# Shaping a minibinder against ribosomal RNA small subunit methyltransferase A

Target sequence: MPEDKNHNNQYKKNLEQSGIHPSKKLGQNFIFDKNILNKITSLINPDACDLVIEIGPGLGGLSEALLNNNVKKILLLEKDRQFTQLLNALKSKYPDQIDIIFEDAINFNFDIENYKNITIISNLPYNVATKILTTLINTHHSTNKLKNMVLMFQKEVAQRITANYGNKHYGRISIISQYLYQCNVEFDLNPAVFYPKPKVDSSIVSFKSLERKSGPDIKVLESITRAAFSQRRKKIRTSLKGIISQTDLAEKLNINVDLRAEQLSVNEYLKISEYLEKLS

Starting binder: LREEILELALELISAAQEMSSSSSFDSASDSDSESGSSSEDQEEFFAEMLEFILAFLNAEANDEGLSEEQEQRILRQFERWKREFQRRLQQ

Predicted structure:
Amino acid sequence: MPEDKNHNNQYKKNLEQSGIHPSKKLGQNFIFDKNILNKITSLINPDACDLVIEIGPGLGGLSEALLNNNVKKILLLEKDRQFTQLLNALKSKYPDQIDIIFEDAINFNFDIENYKNITIISNLPYNVATKILTTLINTHHSTNKLKNMVLMFQKEVAQRITANYGNKHYGRISIISQYLYQCNVEFDLNPAVFYPKPKVDSSIVSFKSLERKSGPDIKVLESITRAAFSQRRKKIRTSLKGIISQTDLAEKLNINVDLRAEQLSVNEYLKISEYLEKLS
Amino acid sequence: LREEILELALELISAAQEMSSSSSFDSASDSDSESGSSSEDQEEFFAEMLEFILAFLNAEANDEGLSEEQEQRILRQFERWKREFQRRLQQ
């Protein structure tokens, strides 16, 4: 094991002599521990979905764990083309089970023809995790196809996703996520399980579709929650003034207008959103 | 041979998975917390190996030709890492 500086310099000289230069640093945090990878994939019931989409498979560790958990069909969605050869090698071991698409998940259409019950799994890059989650939720709202998700977040983000009203973590992402999904933190991951090590703990969050028969347009819900939470310290009668009257809130919806944004339940936000849809 | 190098890259990634399973199990917060330098050495070892593997794979993805000499050097480096993993997994 190289403990000193001279051994590291020899390693770098050997790399330079090979004619290959490391042109970029690792931009991702990888999990190698097979027990952890298997624990994550065990949250998926392989008999209960038509397709598993893995976002950002990277080195393919979680992808291989999915196959070990008897998942029958996997789509690997990868933005970074440096993983092409590793993922193709995995595909050649499982040619009938793995498809690969190189595309940014933010731009990908998850409404895949001929699949009705899709599970999403991902070790999300933390800088885009919330944006990807929002994309997935919007897709599920319009298609009813993304029935289950198993996603990794920084622990604080996971707490916001799963928080109940009145909790200090409760916010817009709590409401948008819990509109369509039962959201649970399944377990936490210590930074030591990642290479390179991140600065904070991570959490695995499961999302199980609530299979709502009806509900508001998610864009109306997003608009209402944006307005309410932009003025968190104000009472809802003030923060939603100009959008819905306090008379309608109190009398038609039975909502306490003296509450603040974080004190209204998800169902109360849904009632407001549905009411406004009927007026437009 | 490119196929041989790629197969060895997959073996190295698999070996890292095996080693991480042992290290994670052994690094429960008791006496192993004082061996943090060994955890940092493992992180540096994995990071350096992965950067090289990814650099090689990126060169292949961009159709950058490597001479037979360069391929042999890469193969020898991957074989050295394979032997190092074998030593670490056996104790």

The target is ribosomal RNA small subunit methyltransferase A from Alphaproteobacteria, and the binder is a 91-residue helical miniprotein. The site spans several target helices and neighbouring loops, including those around P22, F32 and Y195. All structures and outcomes here come from computation, and none was measured in the laboratory.

Each step mutates the incumbent, the best design so far. Mutations always refer to binder residues.

## Across the binder's helices

Problem 1. The starting design has no reliable pose, so its contacts are unknown. In what direction, if any, would F56→L/I74→M move predicted binding?

Solution. Downward. These mutations in helices 2 and 3 leave the pose unresolved, so no contact explains the loss. The starting design stays.

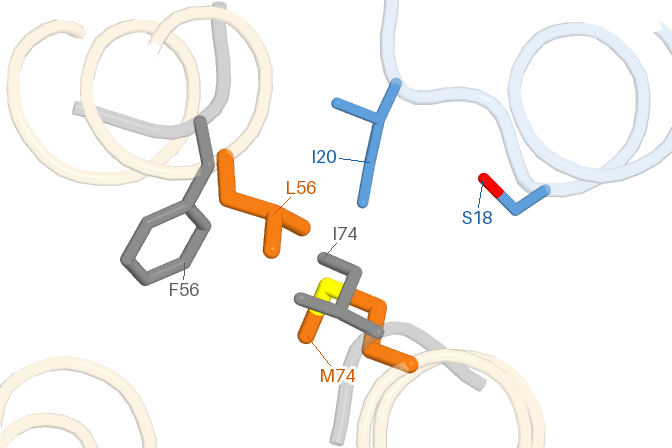
F56→L/I74→M near target S18 and I20, with old side chains gray, new ones orange and target residues blue. Only one of the repeated predictions is pictured each time, with dashes for its possible hydrogen bonds; a bond that most other predictions lack is treated as absent in the text.

Problem 2. R2 and S14 lie in helix 1, and D26 in a loop. Is the binder predicted to be worse than the incumbent after R2→Q/S14→R/D26→A?

Solution. No, it is predicted to bind about the same. The added positive charge brings no settled pose, and the mutations are dropped.

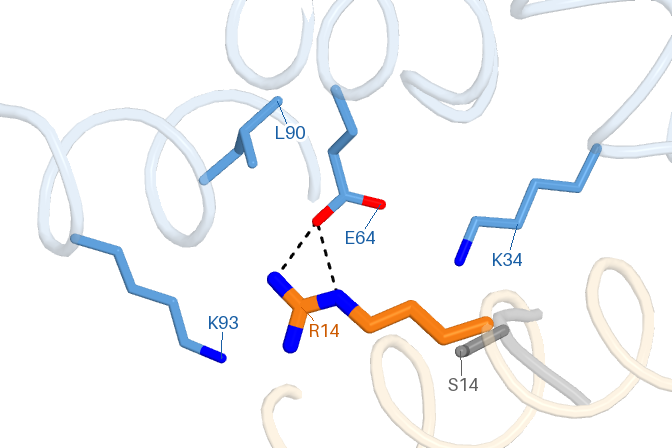
S14→R near target K34, E64, L90 and K93.

Problem 3. M49 and A61, both in helix 2, have no assignable partners. Is M49→I/A61→L expected to increase affinity?

Solution. No; essentially no change is expected. The binder still cannot be placed reliably, and the incumbent stands.

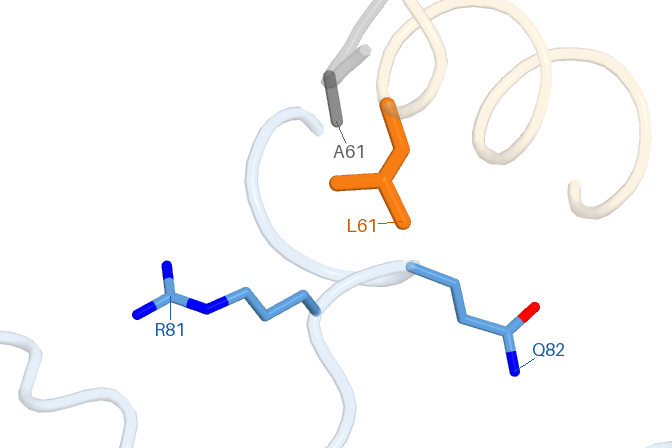
A61→L beside target R81 and Q82.

Problem 4. S20→D/L50→Y puts an acid in helix 1 and an aromatic ring in helix 2. Claim: variant and incumbent are predicted to bind about equally. True or false?

Solution. False; the variant is predicted to bind worse and is discarded. Without a dependable pose, the cause remains open.

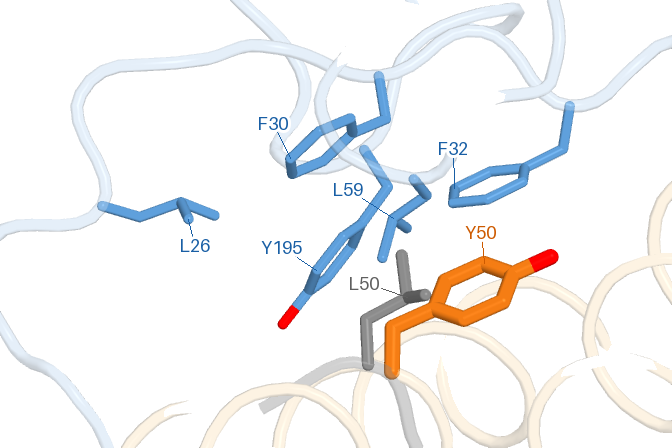
L50→Y among target L26, F30, F32, L59 and Y195.

Problem 5. Q17 in helix 1 and E43 and F45 in helix 2 likewise lack known contacts. Which way, if any, would Q17→N/E43→R/F45→M move predicted binding?

Solution. Upward, giving a new incumbent with a credible pose. N17 rests on target F32 and shares a backbone hydrogen bond with target K34. R43 hydrogen-bonds to the backbone of target A192 and F194, despite lying against the like-charged target K197. M45 has no lasting partner. The hydrogen bonds plausibly anchor the binder, but no mutation is tested alone.

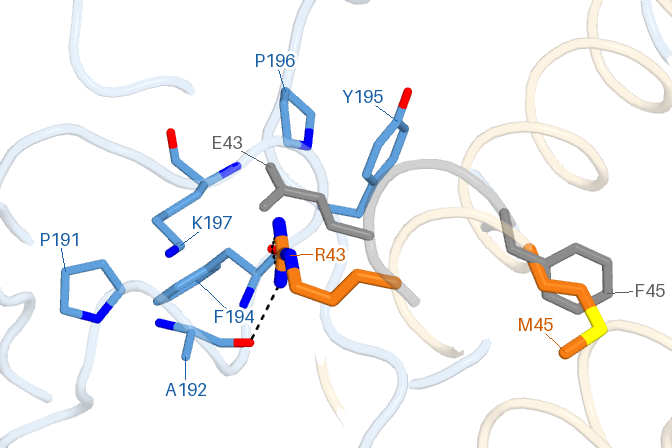
E43→R/F45→M with target A192, F194, Y195 and K197.

## Helix 2, from target Y11 to Y195

Problem 6. S21 touches target N35, while F52 spreads over target Y11, N14, L15, S18 and I20. Does S21→G/F52→L make a worse binder in the model?

Solution. No, it is predicted to bind better and is kept. G21 makes a backbone hydrogen bond to target N35, and L52 retains only target L15. Binder E48 gains contacts with target N8 and Y11, and L50 with target L26, though some others disappear. The smaller leucine may let helix 2 seat more comfortably.

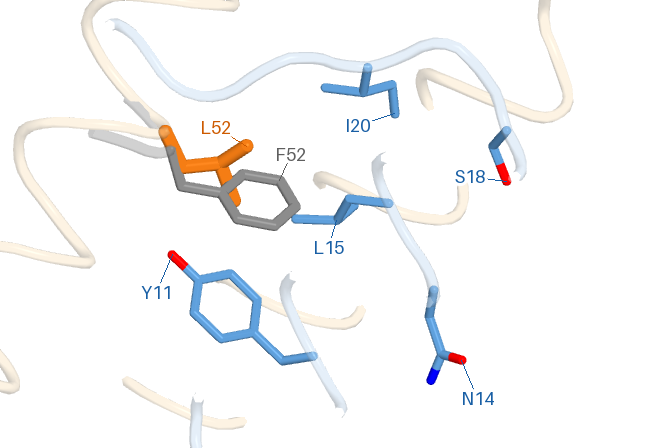
F52→L against target Y11, N14, L15, S18 and I20.

Problem 7. L50 nestles among target L26, F30, F32, L59 and Y195, and L57 meets target L86. Is L50→F/L57→M expected to increase affinity?

Solution. No; a decrease is expected, so both leucines stay. M57 still meets target L86, but F50 loses target L26 and F30. Together with step 4, this suggests that the hydrophobic pocket suits leucine better than a flat ring, although both steps carry a second mutation.

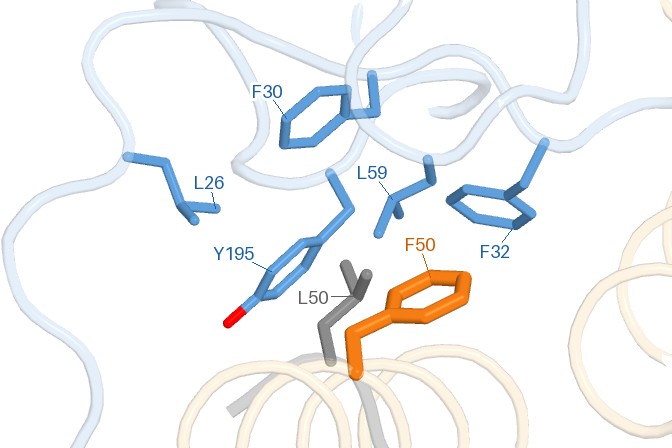
L50→F among target L26, F30, F32, L59 and Y195.

Problem 8. R43 hydrogen-bonds to the backbone of target A192 and F194, and E48 to target N8 and Y11. Claim: R43→Y/E48→K leaves predicted binding about equal to the incumbent's. True or false?

Solution. False; predicted binding weakens, and the incumbent holds. Y43 trades those bonds for one to the backbone of target K197. K48 keeps its position's hydrogen bonds, but helix 2 loses contacts with target P22, S23 and L26. Either the lost arginine or the charge reversal could be responsible.

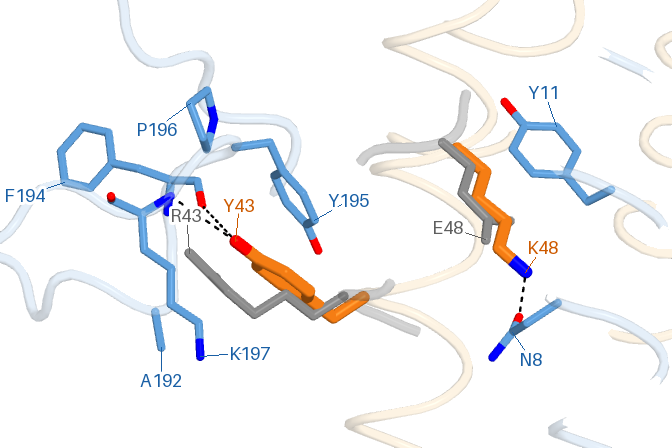
R43→Y/E48→K with target N8, Y11, A192, F194 and K197.

Problem 9. R43 also leans on target Y195 and K197, while L52 touches target L15. In what direction, if any, would R43→Y/L52→F move computed binding?

Solution. Downward, and the pair is rejected. Y43 reaches target F32 and bonds to the backbone of target F194, but not A192. F52 regains target Y11, N14 and I20. Broader contact need not mean better fit: the result agrees with steps 6 and 8 in suggesting leucine at 52 and arginine at 43.

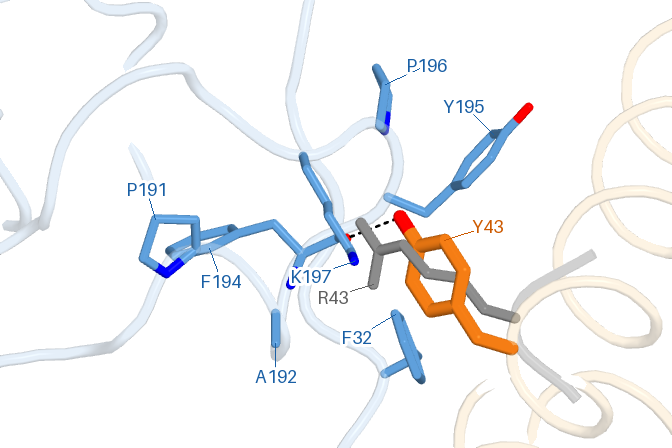
R43→Y beside target F32, A192, F194, Y195 and K197.

## The flanks near target Q85 and I20

Problem 10. L6 in helix 1 lies against target Q85 and L86, and E60 in helix 2 grazes that same Q85. Is the binder predicted to be worse after L6→V/E60→L?

Solution. No, predicted binding improves, and this becomes the incumbent. V6 keeps both partners, and L60 settles against target Q85. Elsewhere, A55 and L66 gain target I20, while contacts with target P22 and S23 loosen. Leucine may cover the glutamine's carbon chain better than glutamate does, though V6 could also contribute.

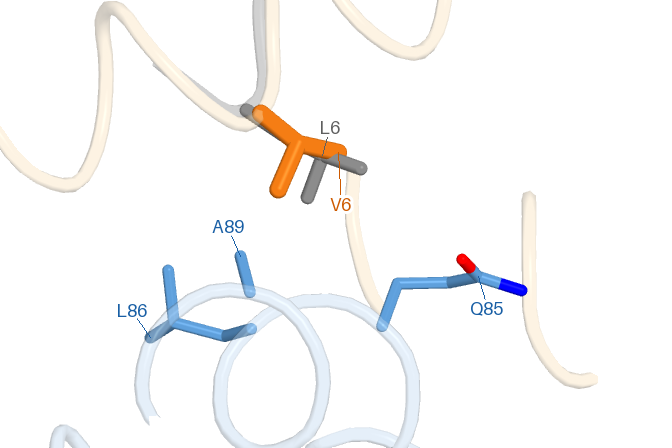
L6→V near target Q85, L86 and A89.

Problem 11. N58 in helix 2 only brushes target Q82, and I74 in helix 3 rests on target I20. Is N58→G/I74→A expected to raise affinity?

Solution. No; a large decrease is expected, and neither mutation is kept. The pose becomes unreliable. Glycine may destabilize helix 2, while alanine is probably too short to replace isoleucine's hydrophobic contact.

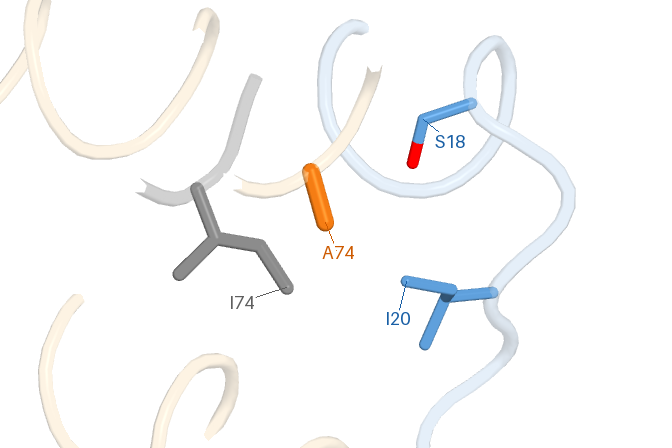
I74→A beside target S18 and I20.

## Helices 1 and 2 around target E64 and F32

Problem 12. Neither S14 nor E44 touches the target consistently. Claim: the S14→R/E44→R variant and the incumbent have about equal predicted affinity. True or false?

Solution. False; the variant is predicted to bind better and takes over. R14 forms a salt bridge with target E64 while lying against the positive target K93, which now pairs with binder E7. R44 merely skims target N8. The salt bridges are a plausible cause. S14→R brought no gain among the mutations of step 2, perhaps because that design lacked a settled pose to present it.

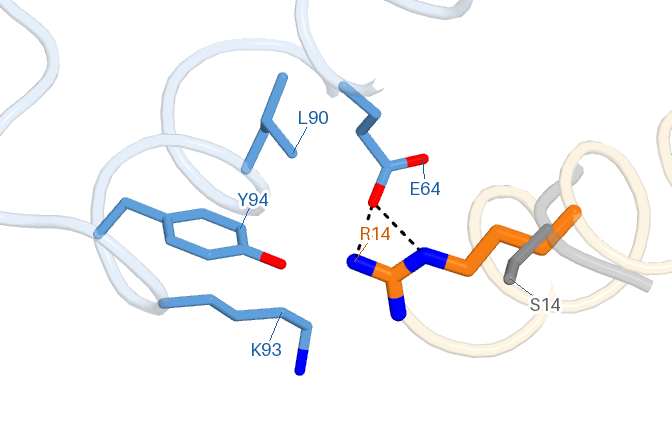
S14→R with target E64, L90, K93 and Y94.

Problem 13. R14 pairs with target E64, while R80 in helix 3 has no regular partner. Which way, if any, would R14→M/R80→I move predicted binding?

Solution. Downward, so both arginines remain. M14 still touches target E64, and I80 finds target Q10, but both salt bridges from step 12 vanish. Nonpolar contact seems a poor substitute for charge pairing here.

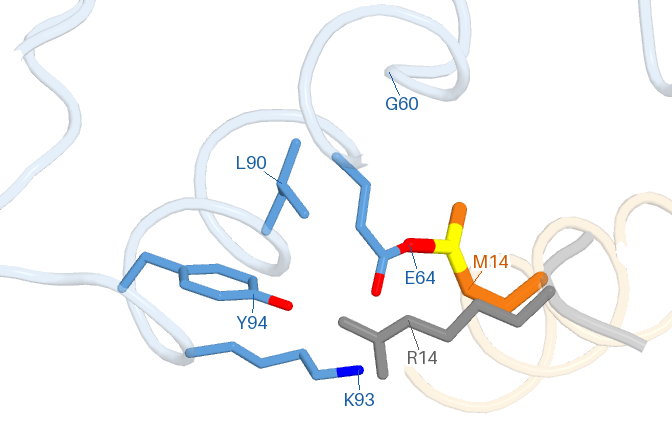
R14→M near target G60, E64, L90 and K93.

Problem 14. A16 sits against target F32, and A61 against target Q82. Is the modelled binder worse than the incumbent after A16→P/A61→G?

Solution. Yes, it is predicted to bind far worse and is dropped. No trustworthy pose remains. Proline lacks the amide hydrogen that a helix needs, and glycine adds flexibility, so either may disrupt a helix that carries the interface.

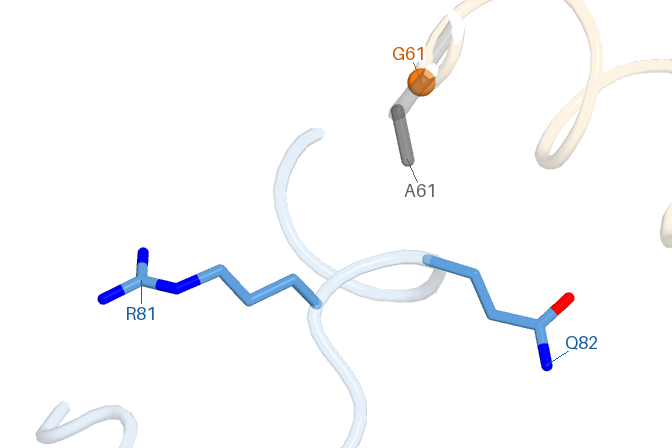
A61→G near target R81 and Q82, with the variant laid onto the earlier design's pose.

Problem 15. S20 contacts target F32 and D33, while A47 just reaches target Y195. Is S20→G/A47→Q expected to increase affinity?

Solution. Yes, an increase is expected, and both mutations are adopted. G20 only grazes target F32 and D33, and Q47 lightly touches target L26, Y195 and P196. However, N17 gains a hydrogen bond to the backbone of target D33 and presses against target K34, while L50 exchanges target L59 for L26. Removing the serine side chain may let helix 1 approach more closely, though Q47 may share the credit.

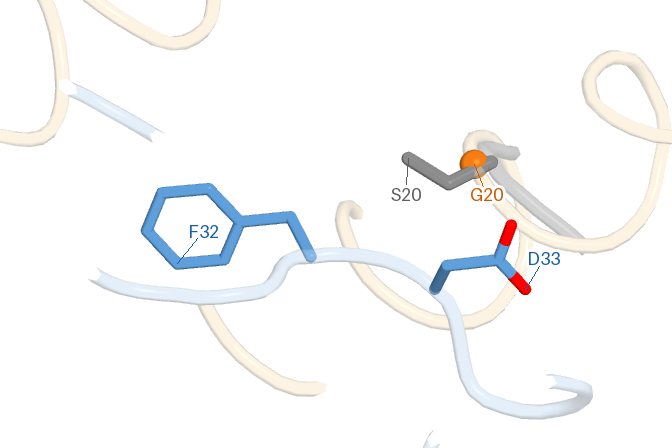
S20→G beside target F32 and D33.

Problem 16. A16 rests on target F32, and R44 skims target N8. Claim: A16→V/R44→L leaves computed binding about unchanged. True or false?

Solution. False; computed binding is worse, and the incumbent stays. V16 still meets target F32, and L44 has no steady partner. The pose shifts, breaking the hydrogen bonds from N17 to target D33 and from R43 to target A192 and F194. The bulkier valine may wedge the surfaces apart, although losing R44 could also matter.

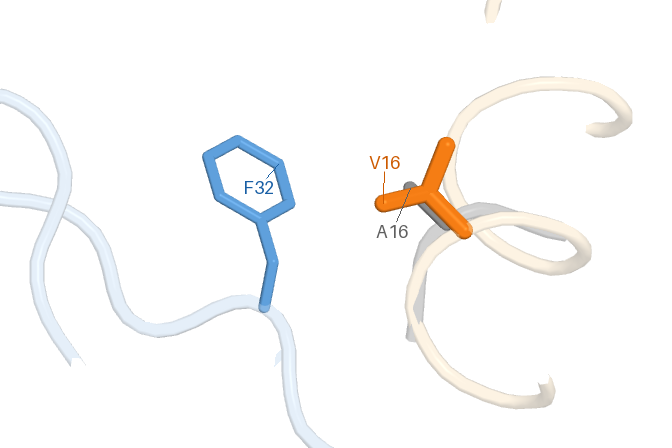
A16→V against target F32.

Problem 17. R14 bridges to target E64, and F46 lies against target F32 and Y195. In what direction, if any, would R14→E/F46→E move predicted binding?

Solution. Sharply downward, and the variant is discarded. E14 pairs with target K93 but sits near the like-charged target E64, and binder E7 loses its salt bridge. E46 holds neither aromatic partner, and A16 slips off target F32. Charge repulsion and lost hydrophobic packing probably both contribute.

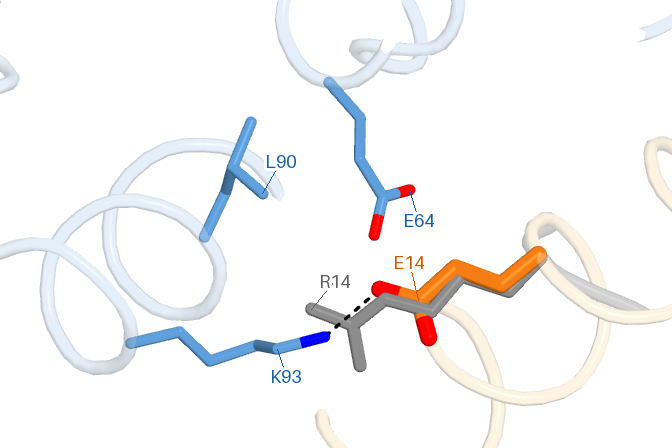
R14→E with target E64, L90 and K93.

## The whole interface

The best design comes from step 15 and carries the mutations of steps 5, 6, 10, 12 and 15. It is predicted to bind far better than the start, through a confidently modelled interface.

Final binder: LREEIVELALELIRAANEMGGSSSFDSASDSDSESGSSSEDQRRMFQEMLELILAFLNALANDEGLSEEQEQRILRQFERWKREFQRRLQQ

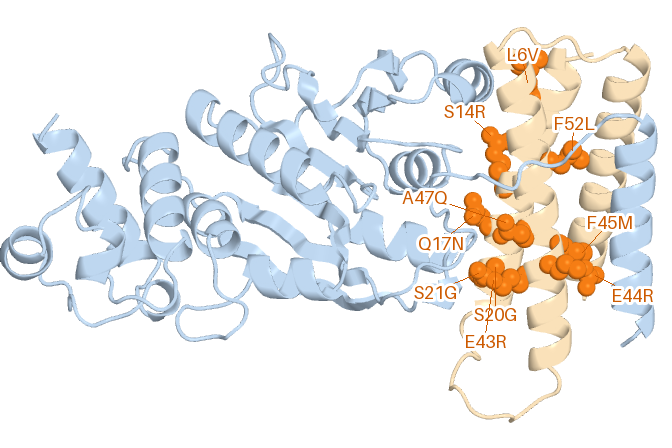
The final complex, with the target pale blue, the binder pale orange and side chains that differ from the start as orange spheres.

The predictions favor a hydrophobic centre on helix 2: phenylalanine at 46, methionine at 49 and leucine at 50, together covering target L26, F30, F32 and Y195. Aliphatic side chains extend it, with L52 on target L15, I74 on target I20, and V6, L57 and L60 along target Q85 and L86.

Around this centre, they favor well-matched polar groups: asparagine at 17 and arginine at 43 for hydrogen bonds to the target backbone, and R14 and E7 opposite target E64 and K93, respectively. Small residues suit binder positions 16, 20 and 21, where helix 1 passes target F32 to N35.

They disfavor aromatic rings at 43, 50 and 52, an acid at 46, loss of the positive charge at 14, valine or proline at 16, alanine at 74, and glycine at 58 or 61. Because every step changes several residues, each single-position preference remains an inference.